# A helical minibinder on a bacterial lysozyme inhibitor

The starting design, a 70-residue minibinder, laid two helices and their connecting loop against the strands and loops of a lysozyme inhibitor from Pseudomonadota.

Target: MRKTLIRAAAIGASALIAVSFAHAEKKPSKKKAAAAAAAPAPASPEQLEAAERVHIGESQCEYKQSVDLAHNATYPGYVDLTYGKRKYLMKPVLSGTGAMRLEDVRGETLYLQIANKSMLMNVKSGQRMVDDCVHAKQREVADALKAAATNN

Starting binder: QPTPEEVADFIIDRMAAPGVSDRTVRELFREFQRLGRNAANFFANPAAFERFLRRVRELGREVARERAAQ

Here is the predicted structure of the unmutated complex.
Amino acid sequence: MRKTLIRAAAIGASALIAVSFAHAEKKPSKKKAAAAAAAPAPASPEQLEAAERVHIGESQCEYKQSVDLAHNATYPGYVDLTYGKRKYLMKPVLSGTGAMRLEDVRGETLYLQIANKSMLMNVKSGQRMVDDCVHAKQREVADALKAAATNN
Amino acid sequence: QPTPEEVADFIIDRMAAPGVSDRTVRELFREFQRLGRNAANFFANPAAFERFLRRVRELGREVARERAAQ
Repeated sequence: MRKTLIRAAAIGASALIAVSFAHAEKKPSKKKAAAAAAAPAPASPEQLEAAERVHIGESQCEYKQSVDLAHNATYPGYVDLTYGKRKYLMKPVLSGTGAMRLEDVRGETLYLQIANKSMLMNVKSGQRMVDDCVHAKQREVADALKAAATNN
Repeated sequence: QPTPEEVADFIIDRMAAPGVSDRTVRELFREFQRLGRNAANFFANPAAFERFLRRVRELGREVARERAAQ
């Protein structure tokens, strides 16, 4: 317990990445079935603010796939991600440059939401699970980038 | 010297860039994970952070080569 708090506290202010990956590594991880019982850490004010900026709702992805995001009704500051039959509880982390990262509390997936598209990553393999996901709020930027690409 | 947040954003932007191969995305993601695990060590050990930055810059150049080949 002390180790988890120290890592979260030490990292939360200075290195957003370290917090997410550090806790994913060790979930101390005696493990297994116990993981289903654990509630996620209460959201910090920064996490609550990040959650408000997530593009909630459906994104249309490559190959007619989709990803759906919804605020979690039980855990404020967390977001439910649905991809096909897969469901993940996500912790939002907003970068200083505006990229939104949704980090799976179990450390299995990462969803990157940038201005014009999103992608879902498998954390262990590093492979893209689905790419080119576009939310309605991202479509205007995506269209503008397409228009700019035709101008020299 | 870039901040860890700036390095994280550099990596993420290149992972999301069009035309980057699955292999290069995987390598970028590995460095993203390494940054997360080692943030405190990088503050305490600038030489280790410099070696890490050289690796990240190599991957940035690989992204540029892959995109130029589009």

Binder residues I12, M15, V25, F29 and F32 rested on a patch that included the target's L110, L112, M121 and R101. Around them, the binder's E5 and D9 hydrogen-bonded to target residues S95 to T97, and its D22 paired with target R128.

The structures and binding effects described here, however plausible, were computed rather than measured. Each step edited the template, the best design up to that point. Edited positions always belong to the binder, and their contact partners to the target.

## The two contact helices

The first step combined E5->D and F32->I. In helix 1, E5 had hydrogen-bonded to the G96 backbone; in helix 2, F32 had leaned on R101. The variant's predicted grip was looser than before. It had no reliable placement, and either the shorter acid or the lost aromatic ring could have been responsible.

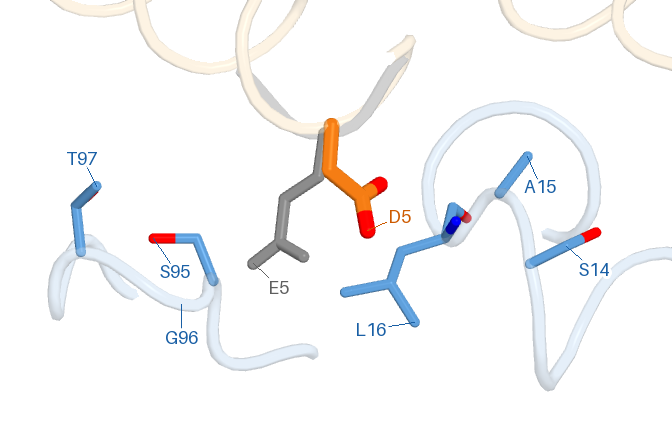
E5->D overlaid on the earlier pose near target S95, G96 and T97, with the old side chain gray, the new one orange and target residues blue. The close-ups each come from a single predicted structure, whose polar contacts are dashed; only those that persist from model to model count as bonds in the text.

L35->M changed a helix 2 residue with no lasting target contact. The modelled interface was less stable, and its arrangement became uncertain. The contacts offered no explanation.

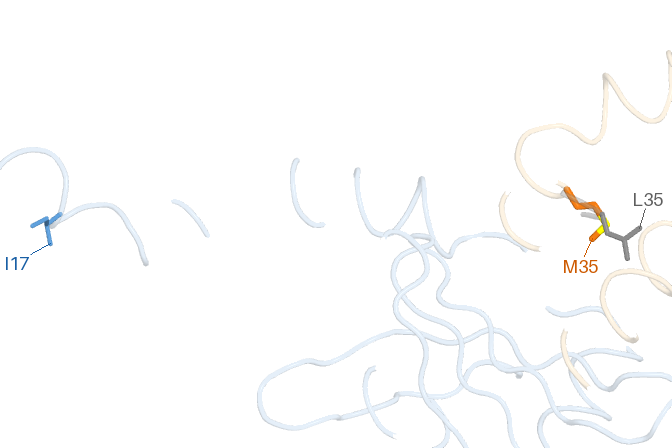
L35->M beside target I17.

A8->G and F29->R came next. A8 had made no steady contact, whereas F29 had nestled among L110, M121, V123 and G126. The variant showed far poorer predicted binding and no dependable pose. A charge probably suited that nonpolar site badly, though glycine may also have loosened helix 1.

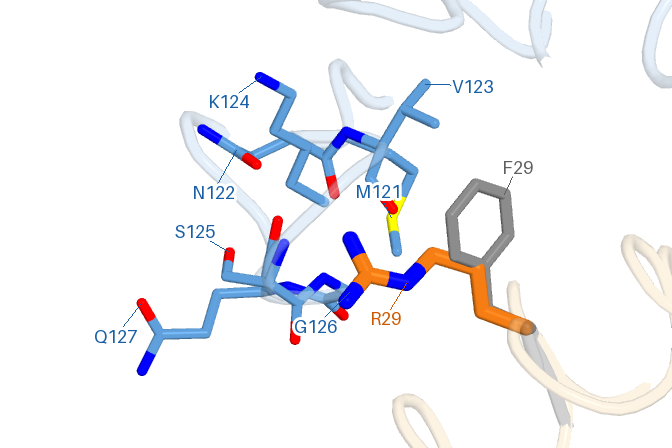
F29->R overlaid on the earlier pose, beside target M121 to Q127.

E5->W and F29->L replaced the acid bonded to G96 and the same nestled ring. Taken together, they were expected to bind the target less tightly than the template. The pose was unresolved. Leucine kept the nonpolar character but perhaps filled the site less well, and the bulky tryptophan was an equally possible cause.

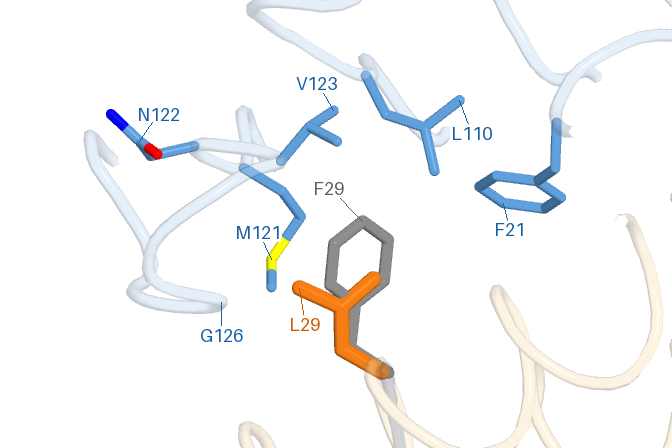
F29->L overlaid on the earlier pose, near target L110, M121 and V123.

## The loop and the polar rim

A8->V, at a position without steady contact, accompanied V20->L in the loop, where the backbone had hydrogen-bonded to R128. The pair likely made a looser binder, by prediction. No clear pose emerged. Leucine could in principle make the same backbone bond, so the cause remained obscure.

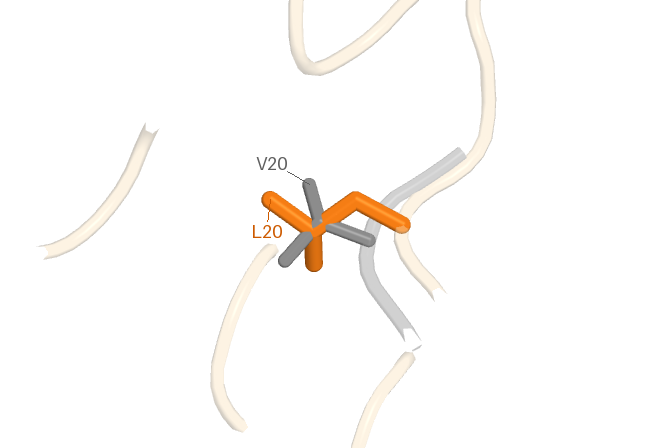
V20->L overlaid on the earlier pose, with no target residue close enough to draw.

D22->K and Q33->R altered the salt bridge to R128 and a hydrogen bond to the V123 backbone. The computed grip was far looser than before, with no trustworthy placement. Lysine presumably turned attraction to R128 into repulsion, although the arginine's share could not be separated.

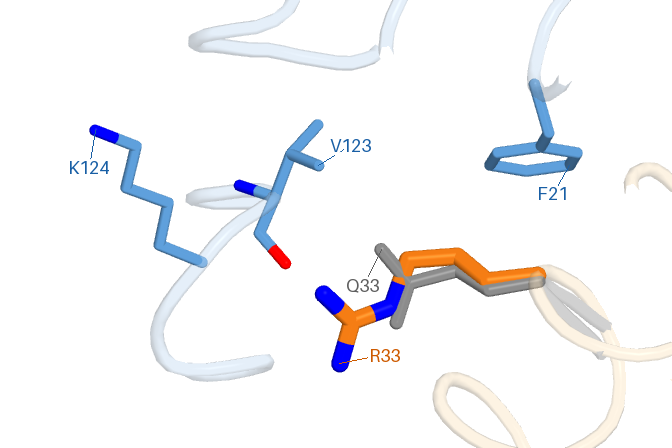
Q33->R overlaid on the earlier pose, near target F21, V123 and K124.

The next step joined D9->E, A16->R and G36->S. D9 had hydrogen-bonded to S95 and T97, the A16 backbone had bonded to K117, and G36 had lacked a steady partner. The modelled interface was plausibly less stable, and its geometry was unsettled. The longer acid may have overshot the hydroxyls, or arginine may have been repelled by K117.

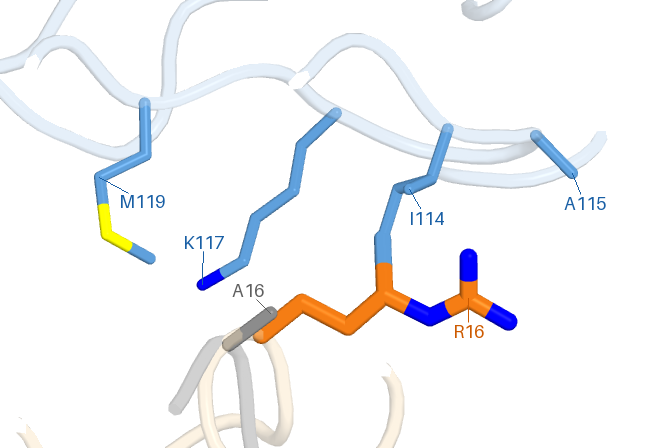
A16->R near target I114, K117 and M119.

## Along helix 1 and away from the contact face

I12->M came with L35->Y and R37->I. Of the old residues, only I12 had held steady contacts, against R101 and L112. The variant showed poorer predicted binding and could not be placed reliably. Flexible methionine may have fitted less snugly than branched isoleucine, but position 35 had already proved sensitive.

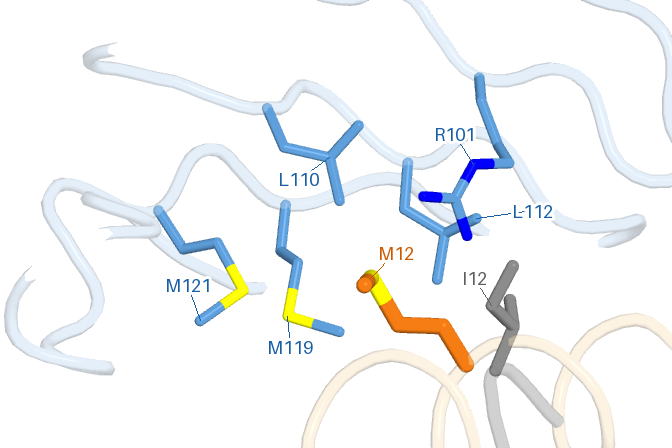
I12->M among target R101, L110, L112, M119 and M121.

I12->A, D22->S and G36->P changed that same isoleucine, the partner of R128 and a glycine without steady contact. This variant, the prediction suggested, may well have bound less tightly than the template. Its pose was indeterminate. Lost nonpolar surface, a lost charge pair and a helix-breaking proline were all plausible causes.

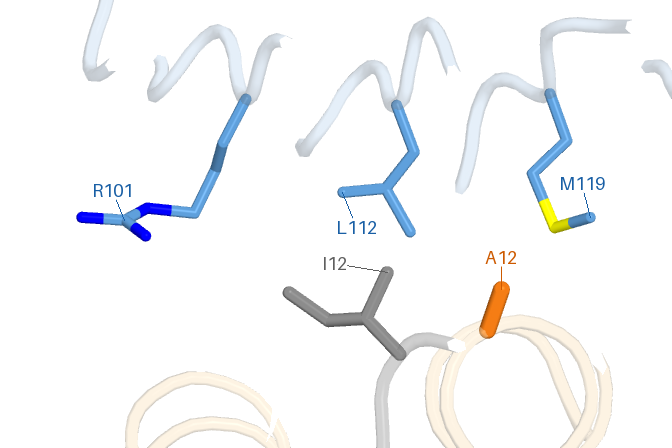
I12->A near target R101, L112 and M119.

D13->E lengthened a helix 1 acid that had no steady contact. It likely made a far tighter binder in the model, and the variant became the template. E13 also lacked a steady partner, but the binder's pose shifted. The contacts did not explain the gain; glutamate's greater preference for helices may have helped.

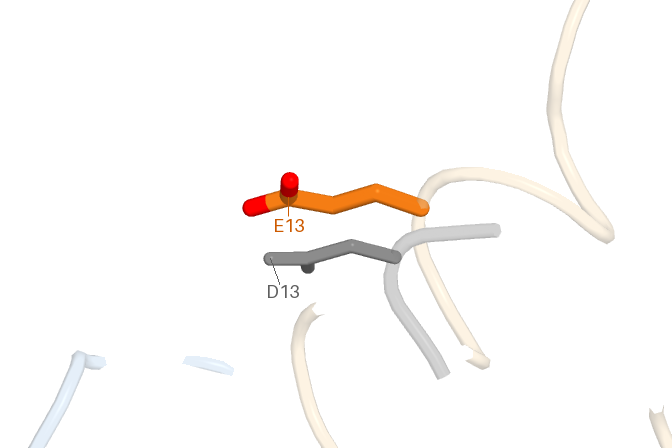
D13->E, with no target residue close enough to draw.

E5->D was then paired with A8->S. In the shifted pose, E5 had rested on S95 and A8 had grazed R101. The predicted grip was tighter than before, and both edits were kept. D5 stayed on S95 and added a hydrogen bond to the G96 backbone, while S8 still only grazed R101. The shorter acid may have suited this pose, but neither edit was tested alone, and the earlier setback with D5 had involved a different template and companion edit.

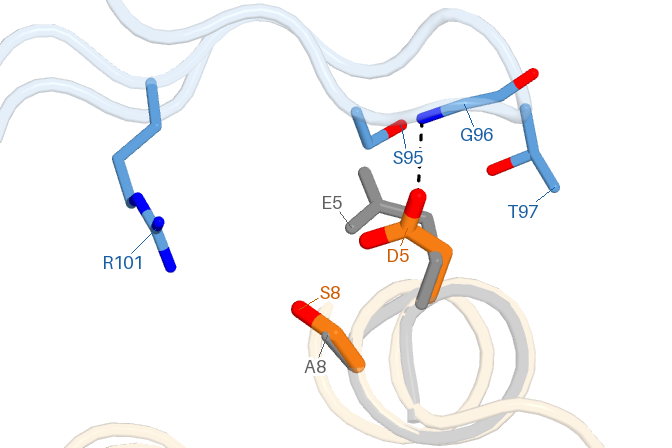
E5->D and A8->S near target S95, G96, T97 and R101, with the old binder overlaid on the new pose.

R14->L, F42->L and A48->L placed a leucine in each helix, at positions without steady target contact. The computed interface was plausibly more stable, and all three were carried forward. The leucines found no steady partners either. However, D5 gained packing on G96 and a bond from its backbone to T97, and D9 bonded to the A99 backbone, while Q33 lost its bond to V123. Altered packing within the binder may have reseated helix 1.

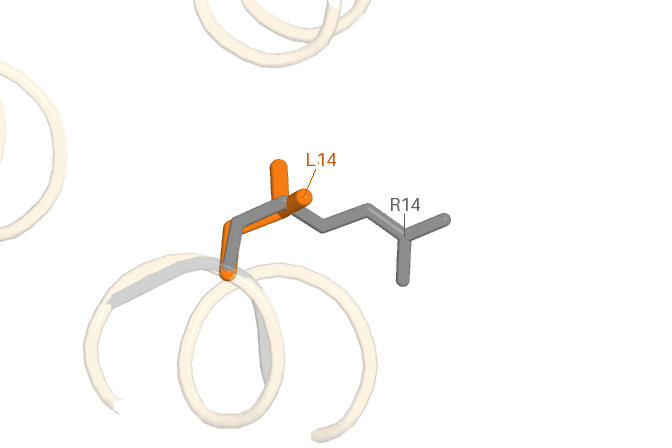
R14->L, with no target residue near enough to show.

## The nonpolar patch and its borders

I12->Y replaced the residue now packed against L112. The variant showed far poorer predicted binding, with no credible pose. Tyrosine was probably too bulky. Since the methionine and alanine variants had also fallen short, the site seemed to prefer isoleucine's particular size and shape.

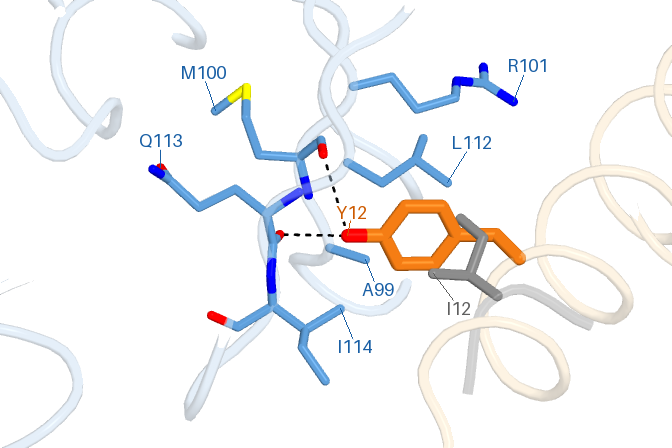
I12->Y near target A99, R101, L112 and I114.

F29->V shrank the ring lying on L110, M121, V123 and G126. Taken alone, this edit was expected to bind the target far less tightly than the template. The placement became uncertain. Valine presumably could not span the site; together with the leucine and arginine variants, this suggested a need for a broad nonpolar surface.

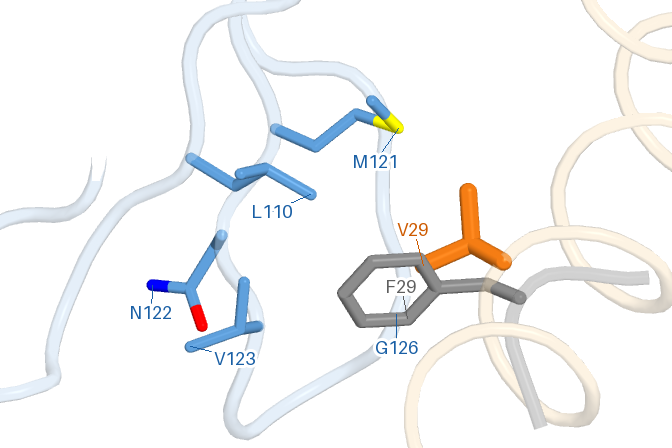
F29->V near target L110, M121, V123 and G126.

A16->V and D22->A changed the residue whose backbone bonded to K117 and the acid paired with R128. They likely made a far looser binder, by prediction, and left no definite pose. Alanine could not form the salt bridge, and branched valine may have crowded the target or strained the helix.

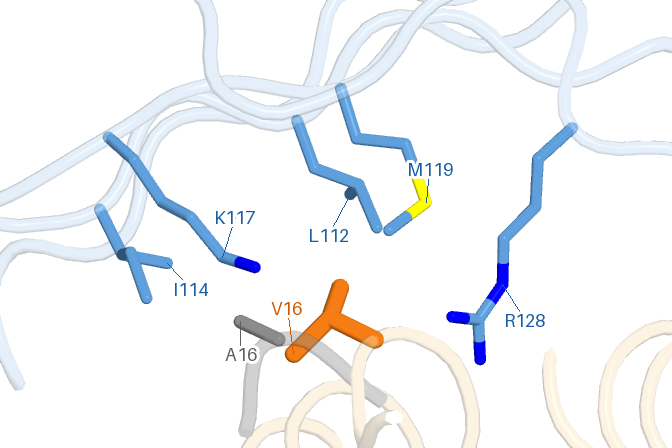
A16->V near target L112, I114, K117, M119 and R128.

D5->A was combined with E13->R. D5 had packed and hydrogen-bonded along S95 to T97, while E13 had only brushed I114. The modelled grip was far looser than before. A5 merely skimmed G96 and T97, and R13 still brushed I114. D9 lost its hold on A99, and M15 its packing on M121. Removing the acid may have unseated helix 1, though the charge reversal could also have contributed.

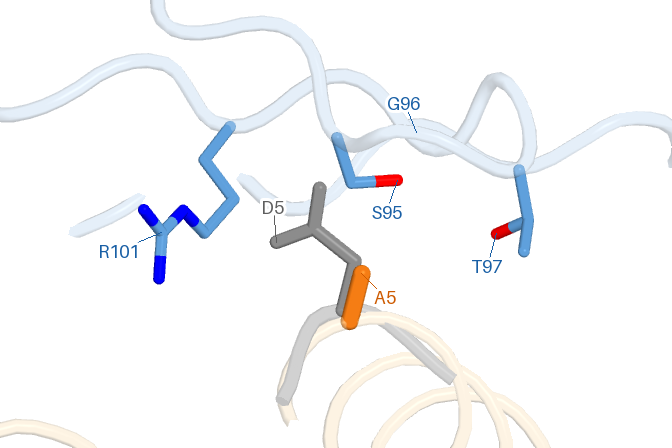
D5->A near target S95, G96, T97 and R101.

M15->S and Q33->N shortened a side chain lying across M119 and M121 and another that just reached V123. The predicted interface was far less stable, with no convincing pose. Losing methionine's nonpolar cover seemed the likelier cause, although it was not isolated.

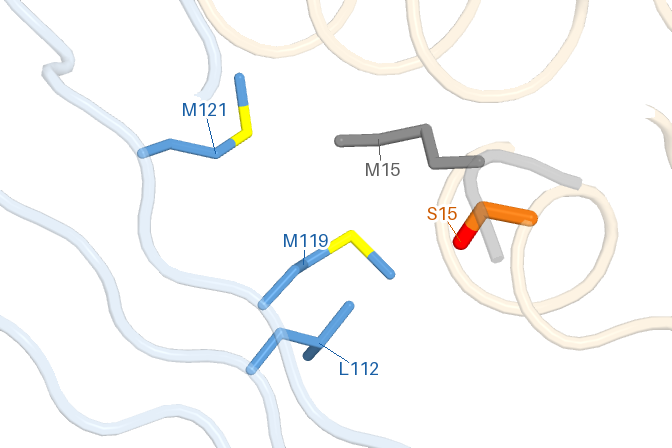
M15->S near target L112, M119 and M121.

## The interface as a whole

The best design carried E5->D, A8->S, D13->E, R14->L, F42->L and A48->L. Its predicted binding was far better than the starting design's, and its interface was modelled with confidence.

Final binder: QPTPDEVSDFIIELMAAPGVSDRTVRELFREFQRLGRNAANLFANPALFERFLRRVRELGREVARERAAQ

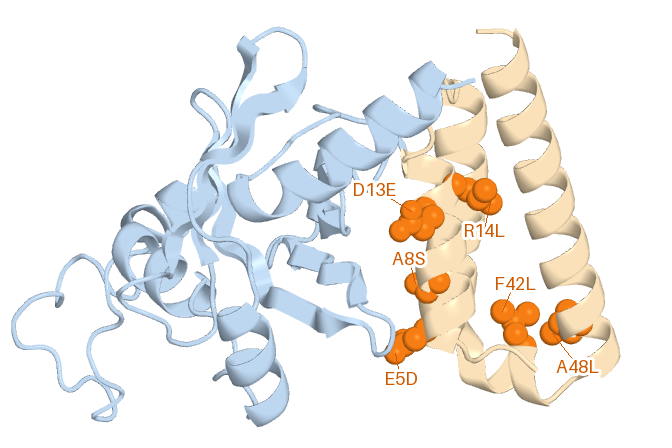
The final complex, with the target pale blue, the binder pale orange and the changed side chains as orange spheres.

The predictions favored a closely fitted nonpolar center: binder I12 on target L112, M15 across M119 and M121, F29 among L110, M121, V123 and G126, and F32 against R101 and L110. The evidence was clearest at positions 12 and 29, where single edits sharply reduced predicted binding.

At the rim, they favored short acids, with binder D5 and D9 along target S95 to A99 and D22 facing R128. They also favored keeping A16 and V20, whose backbones bonded to target K117 and R128. These preferences came from combined edits and were less certain. Away from the main contacts, glutamate at binder position 13 was strongly preferred to aspartate, and leucines at 14, 42 and 48 helped as a group.

The changes to avoid, as modelled, were resizing the central side chains, placing a charge at position 29, removing the rim acids, and introducing positive residues near the target's R128 or K117.